Q: The target is a DUF2188 domain-containing protein from Acetobacteraceae, or possibly one domain of it, and the binder is an antibody Fv.

Target sequence: MIASRPVDIGGRFVGVAVSSHGGWRFKAVDPVVDDIDGARFDSPAEAARVARLVVQRAQDWVPAAQA

Starting design: VH: EVQLVESGGGLVQPGGSLRLSCAASGFTITYGDYNWVRQAPGKGLEWVGEIRTKLYSYTTHYAESVKGRFTISRDDSKNSLYLQMNSLKTEDTAVYYCARDEPYVIDNDGEVIPGVPWGQGTTVTVSS VL: DIVMTQTPLSLSVTPGQPASISCKSSQSLVDRFGYDWLNWVLQKPGQSPQRLIYEASQRLSGVPDRFSGSGSGTDFTLKISRVEAEDVGVYYCMQNLRGFTFGQGTKLEIK

Where does the antibody sit?

A: It lies across a target helix running through R49 to R57, and reaches the loop after it and a neighbouring loop and strand from D35 to F41. Numbering is sequential along each chain; antibody residues are marked VH or VL, and the others are the target's. All structures and changes in binding here come from prediction, not measurement.

Q: What happens with VH Y31F, VH Y56T, VH D109E and VL Y54A together?

A: This mutant is predicted to weaken binding relative to the start. The original tyrosines touch D35, A58 and L53, and alanine cannot make the hydrogen bond from VL Y54 to R49. The mutant has no reliable placement, so the cause remains open.

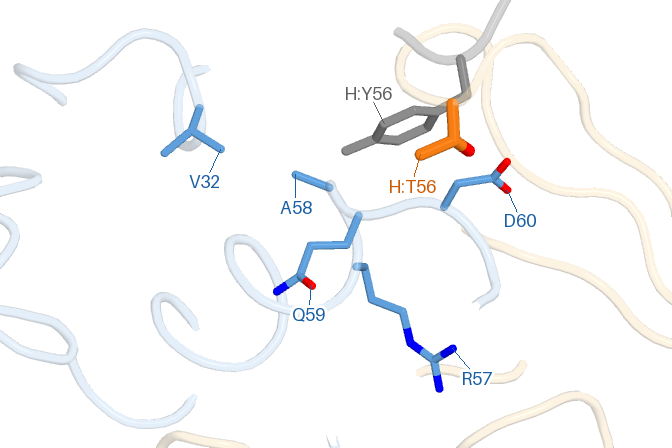
VH Y56T near target R57, A58 and D60, with the old side chain gray, the new one orange and target residues blue. Dashes in these pictures mark polar contacts in a single prediction; only those that persist from model to model count as bonds in the text.

Q: What about VH P103M, VH Y104F, VH G110W and VH V112M?

A: They are expected to hurt badly. In the start, these CDR-H3 positions cover F41, V50, L53 and V54 and pair backbone to backbone with R40. Extra bulk may spoil that fit, but no dependable complex is available to show it.

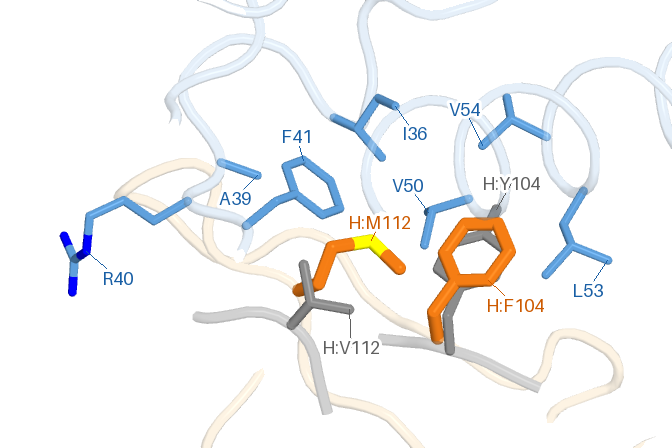
VH Y104F and VH V112M, overlaid on the earlier pose beside target F41, V50, L53 and V54.

Q: And VL R32S alone?

A: It is predicted to weaken binding greatly. The arginine hydrogen-bonds to the backbone of V55, Q56, A58 and W61, around the end of the helix. Serine is probably too short to do that, although its own contacts are unresolved.

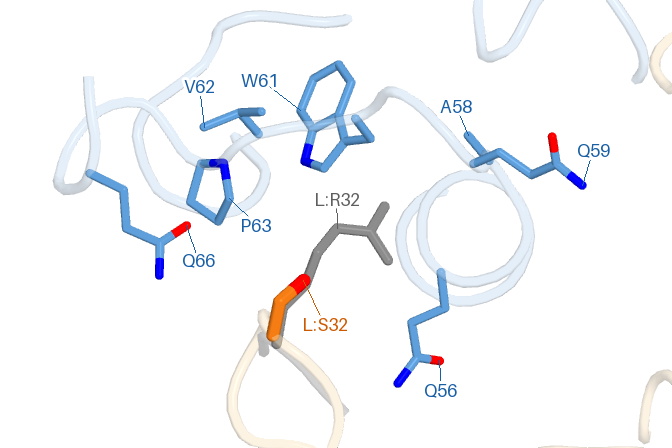
VL R32S beside target Q56, A58 and W61.

Q: What does VH I106K do?

A: It is expected to help, and this mutant becomes the current lead. Lysine keeps isoleucine's packing against I36 and A39 and adds a hydrogen bond to the D37 backbone, so a hydrocarbon stem with a polar tip seems to suit the spot. Elsewhere, VH V112 reaches V50 and VL E55 bonds to Q56, while VH P103 leaves L53, and VL R32 and VL F33 leave V55.

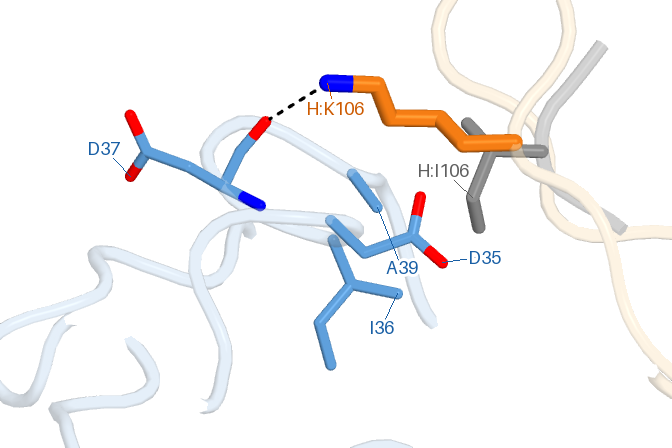
VH I106K among target D35, I36, D37 and A39.

Q: On that lead, how do VH Y31H, VH Y56L, VL R32Q and VL Y54M fare?

A: Together they are predicted to weaken binding. VH H31 still rests against D34 and D35, but VH L56 gives up A58, VL Q32 loses the backbone bonds to A58 and W61, and VL M54 keeps L53 without bonding to R49. The salt bridge from VH E102 to R57 also goes. Any of these losses could contribute.

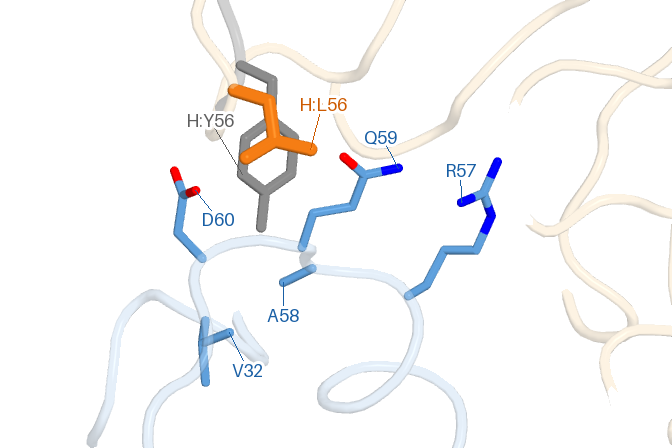
VH Y56L near target R57, A58, Q59 and D60.

Q: What about VH K106P?

A: Expect it to hurt severely. Proline has no amine to bond with the D37 backbone, and its ring may distort CDR-H3. That is an inference, since the mutant cannot be placed with confidence.

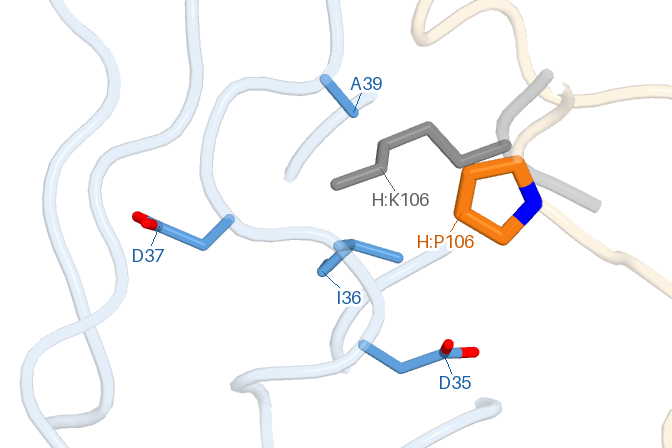
VH K106P beside target I36, D37 and A39.

Q: And VL E55S?

A: Binding is predicted to weaken sharply. The glutamate forms a salt bridge with R52 and a hydrogen bond with Q56. The new arrangement is uncertain, but serine lacks the charge and probably the reach.

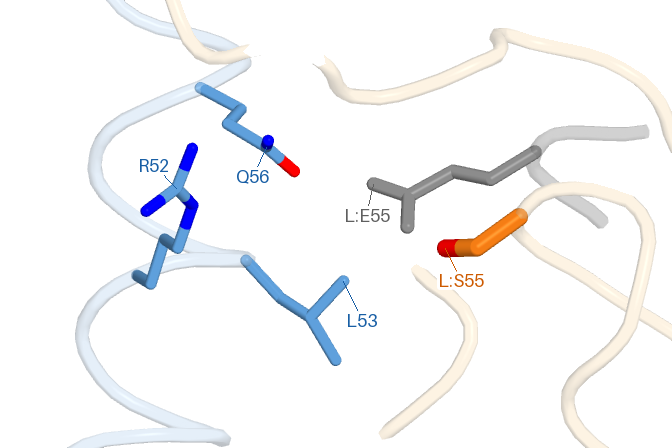
VL E55S with target R52, L53 and Q56.

Q: What comes of VH Y31N, VH Y104F, VH E111D and VL R32Y?

A: This set is expected to hurt greatly. It alters residues that contact D34 and D35, the helix face, R40, and the backbone of A58 and W61. Without a trustworthy structure, the effects cannot be separated.

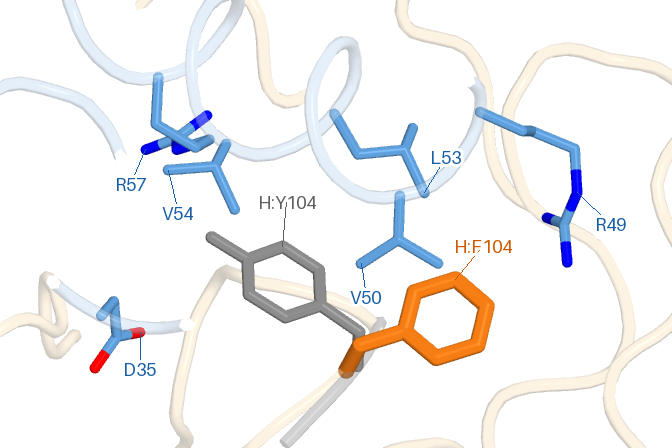
VH Y104F near target D35, V50, L53 and V54.

Q: How about VH Y104N by itself?

A: It is predicted to weaken binding markedly. The tyrosine lies on a hydrophobic patch formed by V50, L53 and V54. Small, polar asparagine presumably cannot cover it, though no clear binding mode emerges.

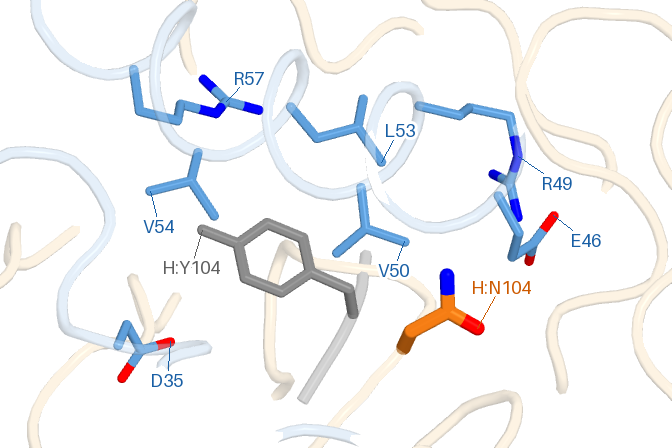
VH Y104N facing target V50, L53 and V54.

Q: What does VH K106Y do?

A: It is expected to hurt a great deal, and its placement is unreliable. Isoleucine and lysine both fit against I36 and A39, so a broad, rigid ring may be the wrong shape there.

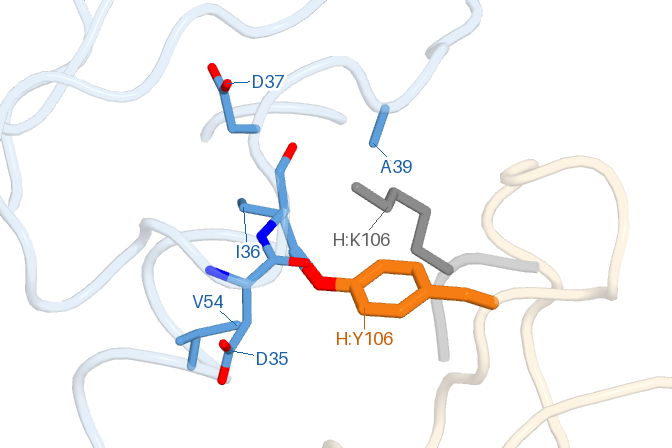
VH K106Y near target I36, D37, A39 and V54.

Q: And VH Y31F alone?

A: Predicted binding is essentially unchanged, so the current lead keeps tyrosine. Either ring sits against D34 and D35, which suggests that the hydroxyl adds little.

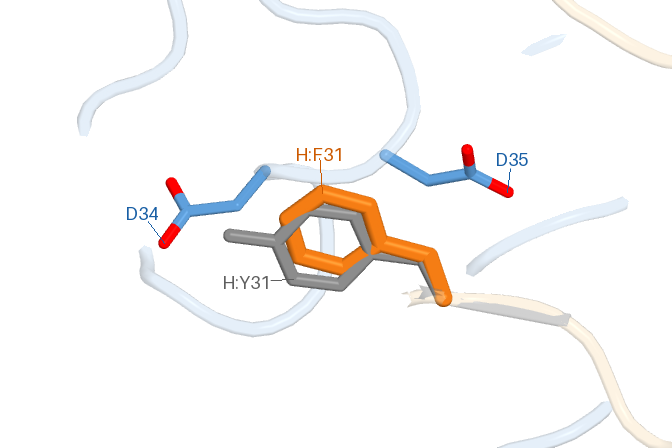
VH Y31F beside target D34 and D35.

Q: What about VH Y31R?

A: That is predicted to weaken binding. Arginine keeps the contacts with D34 and D35 and even adds a salt bridge to D34. Among mixed shifts elsewhere, VL E55 loses its bond to Q56, but the contacts do not clearly explain the result.

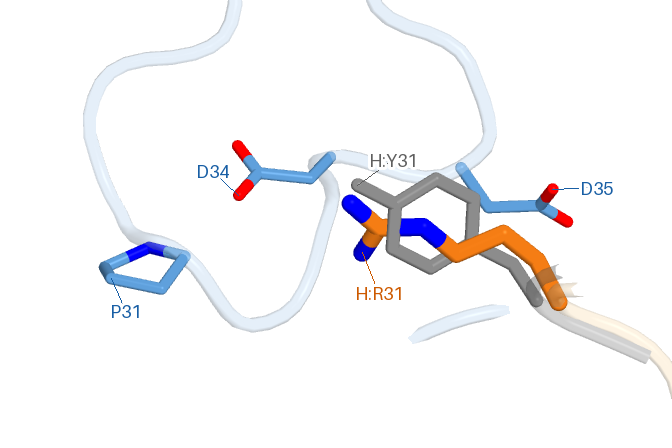
VH Y31R with target P31, D34 and D35.

Q: How does VH L55R fare?

A: It is predicted to strengthen binding, and joins VH I106K in the current lead. Leucine only grazes P31 and V32, whereas arginine forms a salt bridge with D60, apparently putting an idle position to use. VH Y56 also gains a hydrogen bond to D60, and VL D31 and VL R32 add contacts with Q56.

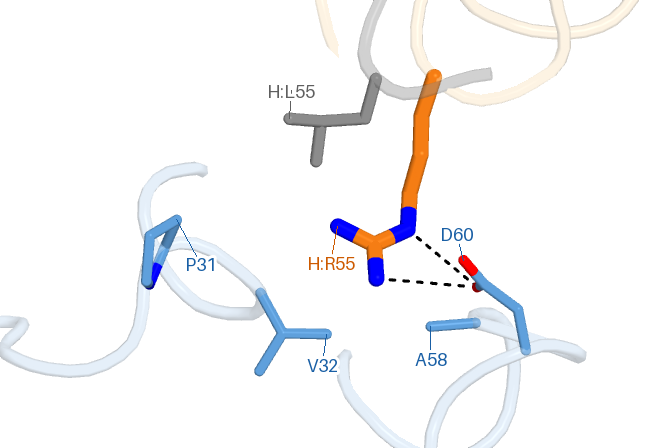
VH L55R near target P31, V32, A58 and D60.

Q: And VH R55K?

A: Lysine is expected to hurt. Despite having the same charge, it loses the D60 salt bridge and merely brushes V32 and A58, while VH Y56 also lets go of D60. Arginine's longer reach and forked tip probably matter.

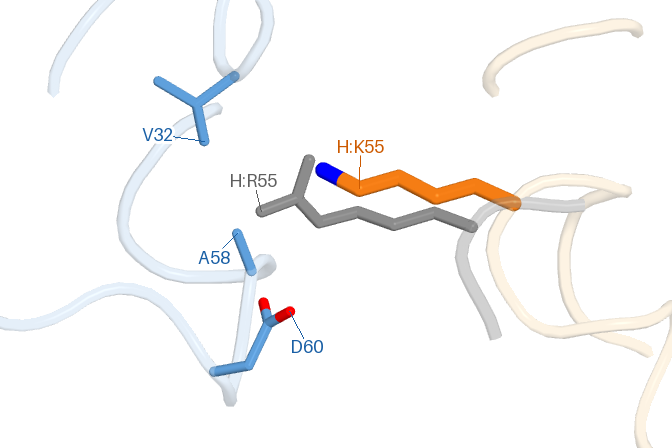
VH R55K beside target V32, A58 and D60.

Q: What happens with VH R52V, VH Y56N, VH G110L and VL W37Q?

A: The combination is expected to help, and all four enter the current lead. VH N56 trades tyrosine's contacts with A58 and D60 for a bond to the R57 backbone and packing against Q59, whose backbone it still binds. VH L110 keeps the backbone pairing with R40 and adds contact with G38, while VH Y104 and VH K106 gain hydrogen bonds to D35.

In exchange, VH V52 loses arginine's bond to the R57 backbone, and VL Q37 hardly reaches Q56, where tryptophan covers Q56 and R57. Removing a positive charge near R57 may be useful, but no single substitution can take the credit.

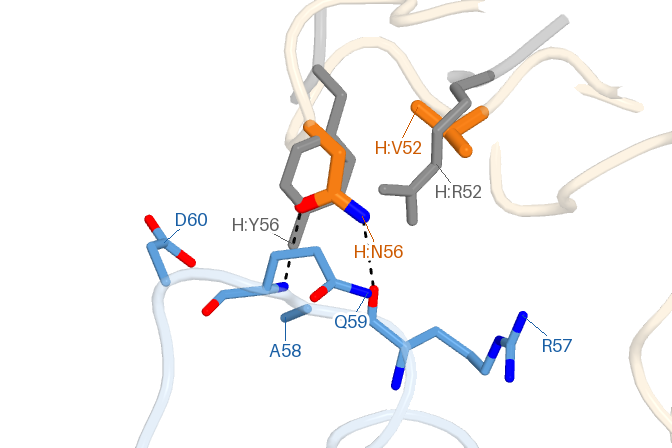
VH Y56N and VH R52V near target R57, A58, Q59 and D60.

Q: What does VH E102T do to that lead?

A: It is predicted to weaken binding substantially. The glutamate lies against R57 and forms a salt bridge with it. Short, neutral threonine likely leaves that charge less well matched, though the mutant's contacts are uncertain.

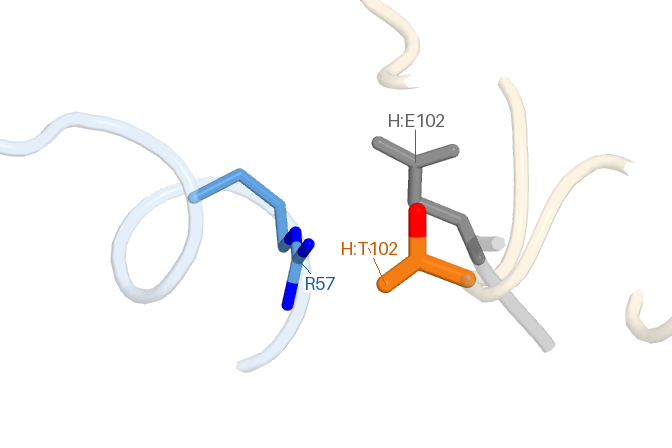
VH E102T, overlaid on the earlier pose beside target R57.

Q: What about VH N56E, VH D101Y, VH L110V and VL R32W?

A: They are expected to hurt heavily, and give no convincing complex. In the lead, VH N56 bonds to the target backbone, VH D101 pairs with R57, VH L110 meets G38 and R40, and VL R32 now only skims W61. Losing an acid beside R57 is one plausible cause among several.

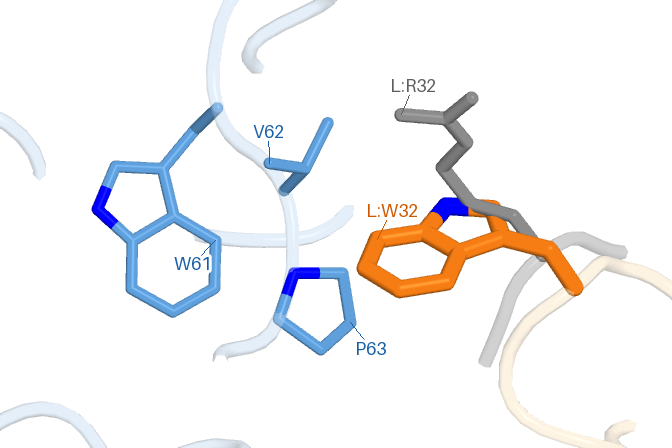
VL R32W, overlaid on the earlier pose near target W61, V62 and P63.

Q: And VH Y31P, VH R55Y, VL F33D and VL Y54W?

A: This mutant is predicted to weaken binding greatly. It replaces the ring beside D34 and D35 and the partners of D60 and R49. It also puts a charge where VL F33 nestles against V55, Q56, W61 and P63. Each could be costly, and no firm structure distinguishes them.

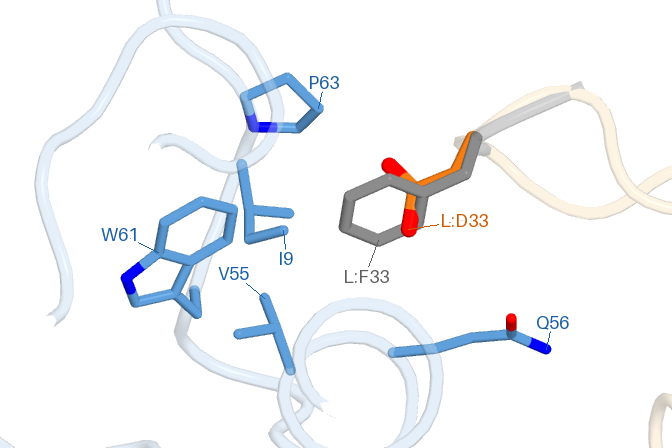
VL F33D, overlaid on the earlier pose among target I9, V55, Q56, W61 and P63.

Q: Which design comes out best overall?

A: The one carrying VH R52V, VH L55R, VH Y56N, VH I106K, VH G110L and VL W37Q. It is predicted to bind far more strongly than the start, with a confidently modelled interface.

Its sequence: VH: EVQLVESGGGLVQPGGSLRLSCAASGFTITYGDYNWVRQAPGKGLEWVGEIVTKRNSYTTHYAESVKGRFTISRDDSKNSLYLQMNSLKTEDTAVYYCARDEPYVKDNDLEVIPGVPWGQGTTVTVSS VL: DIVMTQTPLSLSVTPGQPASISCKSSQSLVDRFGYDQLNWVLQKPGQSPQRLIYEASQRLSGVPDRFSGSGSGTDFTLKISRVEAEDVGVYYCMQNLRGFTFGQGTKLEIK

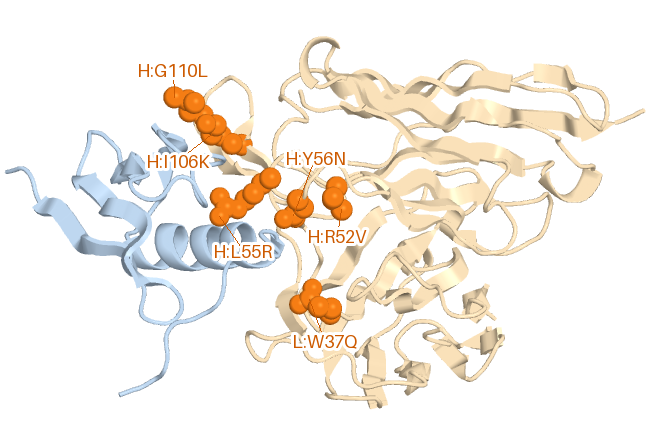
The whole final complex, with the target pale blue, the binder pale orange and side chains that differ from the start as orange spheres.

Q: What does this target want from a binder?

A: The predictions favor acids facing its arginines: VH D33, VH D101 and VH E102 around R57, VL E55 at R52, and VH E111 at R40. They also favor hydrophobic cover, with VH Y104 on V50, L53 and V54, VH V112 on F41, and VL F33 by W61. Of these, VH E102, VL E55 and VH Y104 have support from single substitutions; the others rest mainly on modelled contacts.

Along the acidic loops, the preference is for long basic side chains of a particular shape: lysine at VH 106, reaching the backbone of D35 and D37, and arginine at VH 55, reaching D60. Tyrosine and phenylalanine serve about equally at VH 31.

The predictions argue against proline or tyrosine at VH 106, lysine at VH 55, and small neutral replacements for VH E102, VH Y104 or VL E55. Replacing VL R32 looks risky too, although its contacts fade in the best design. Arginine at VH 31 is also disfavored, a reminder that an added salt bridge does not by itself ensure stronger predicted binding.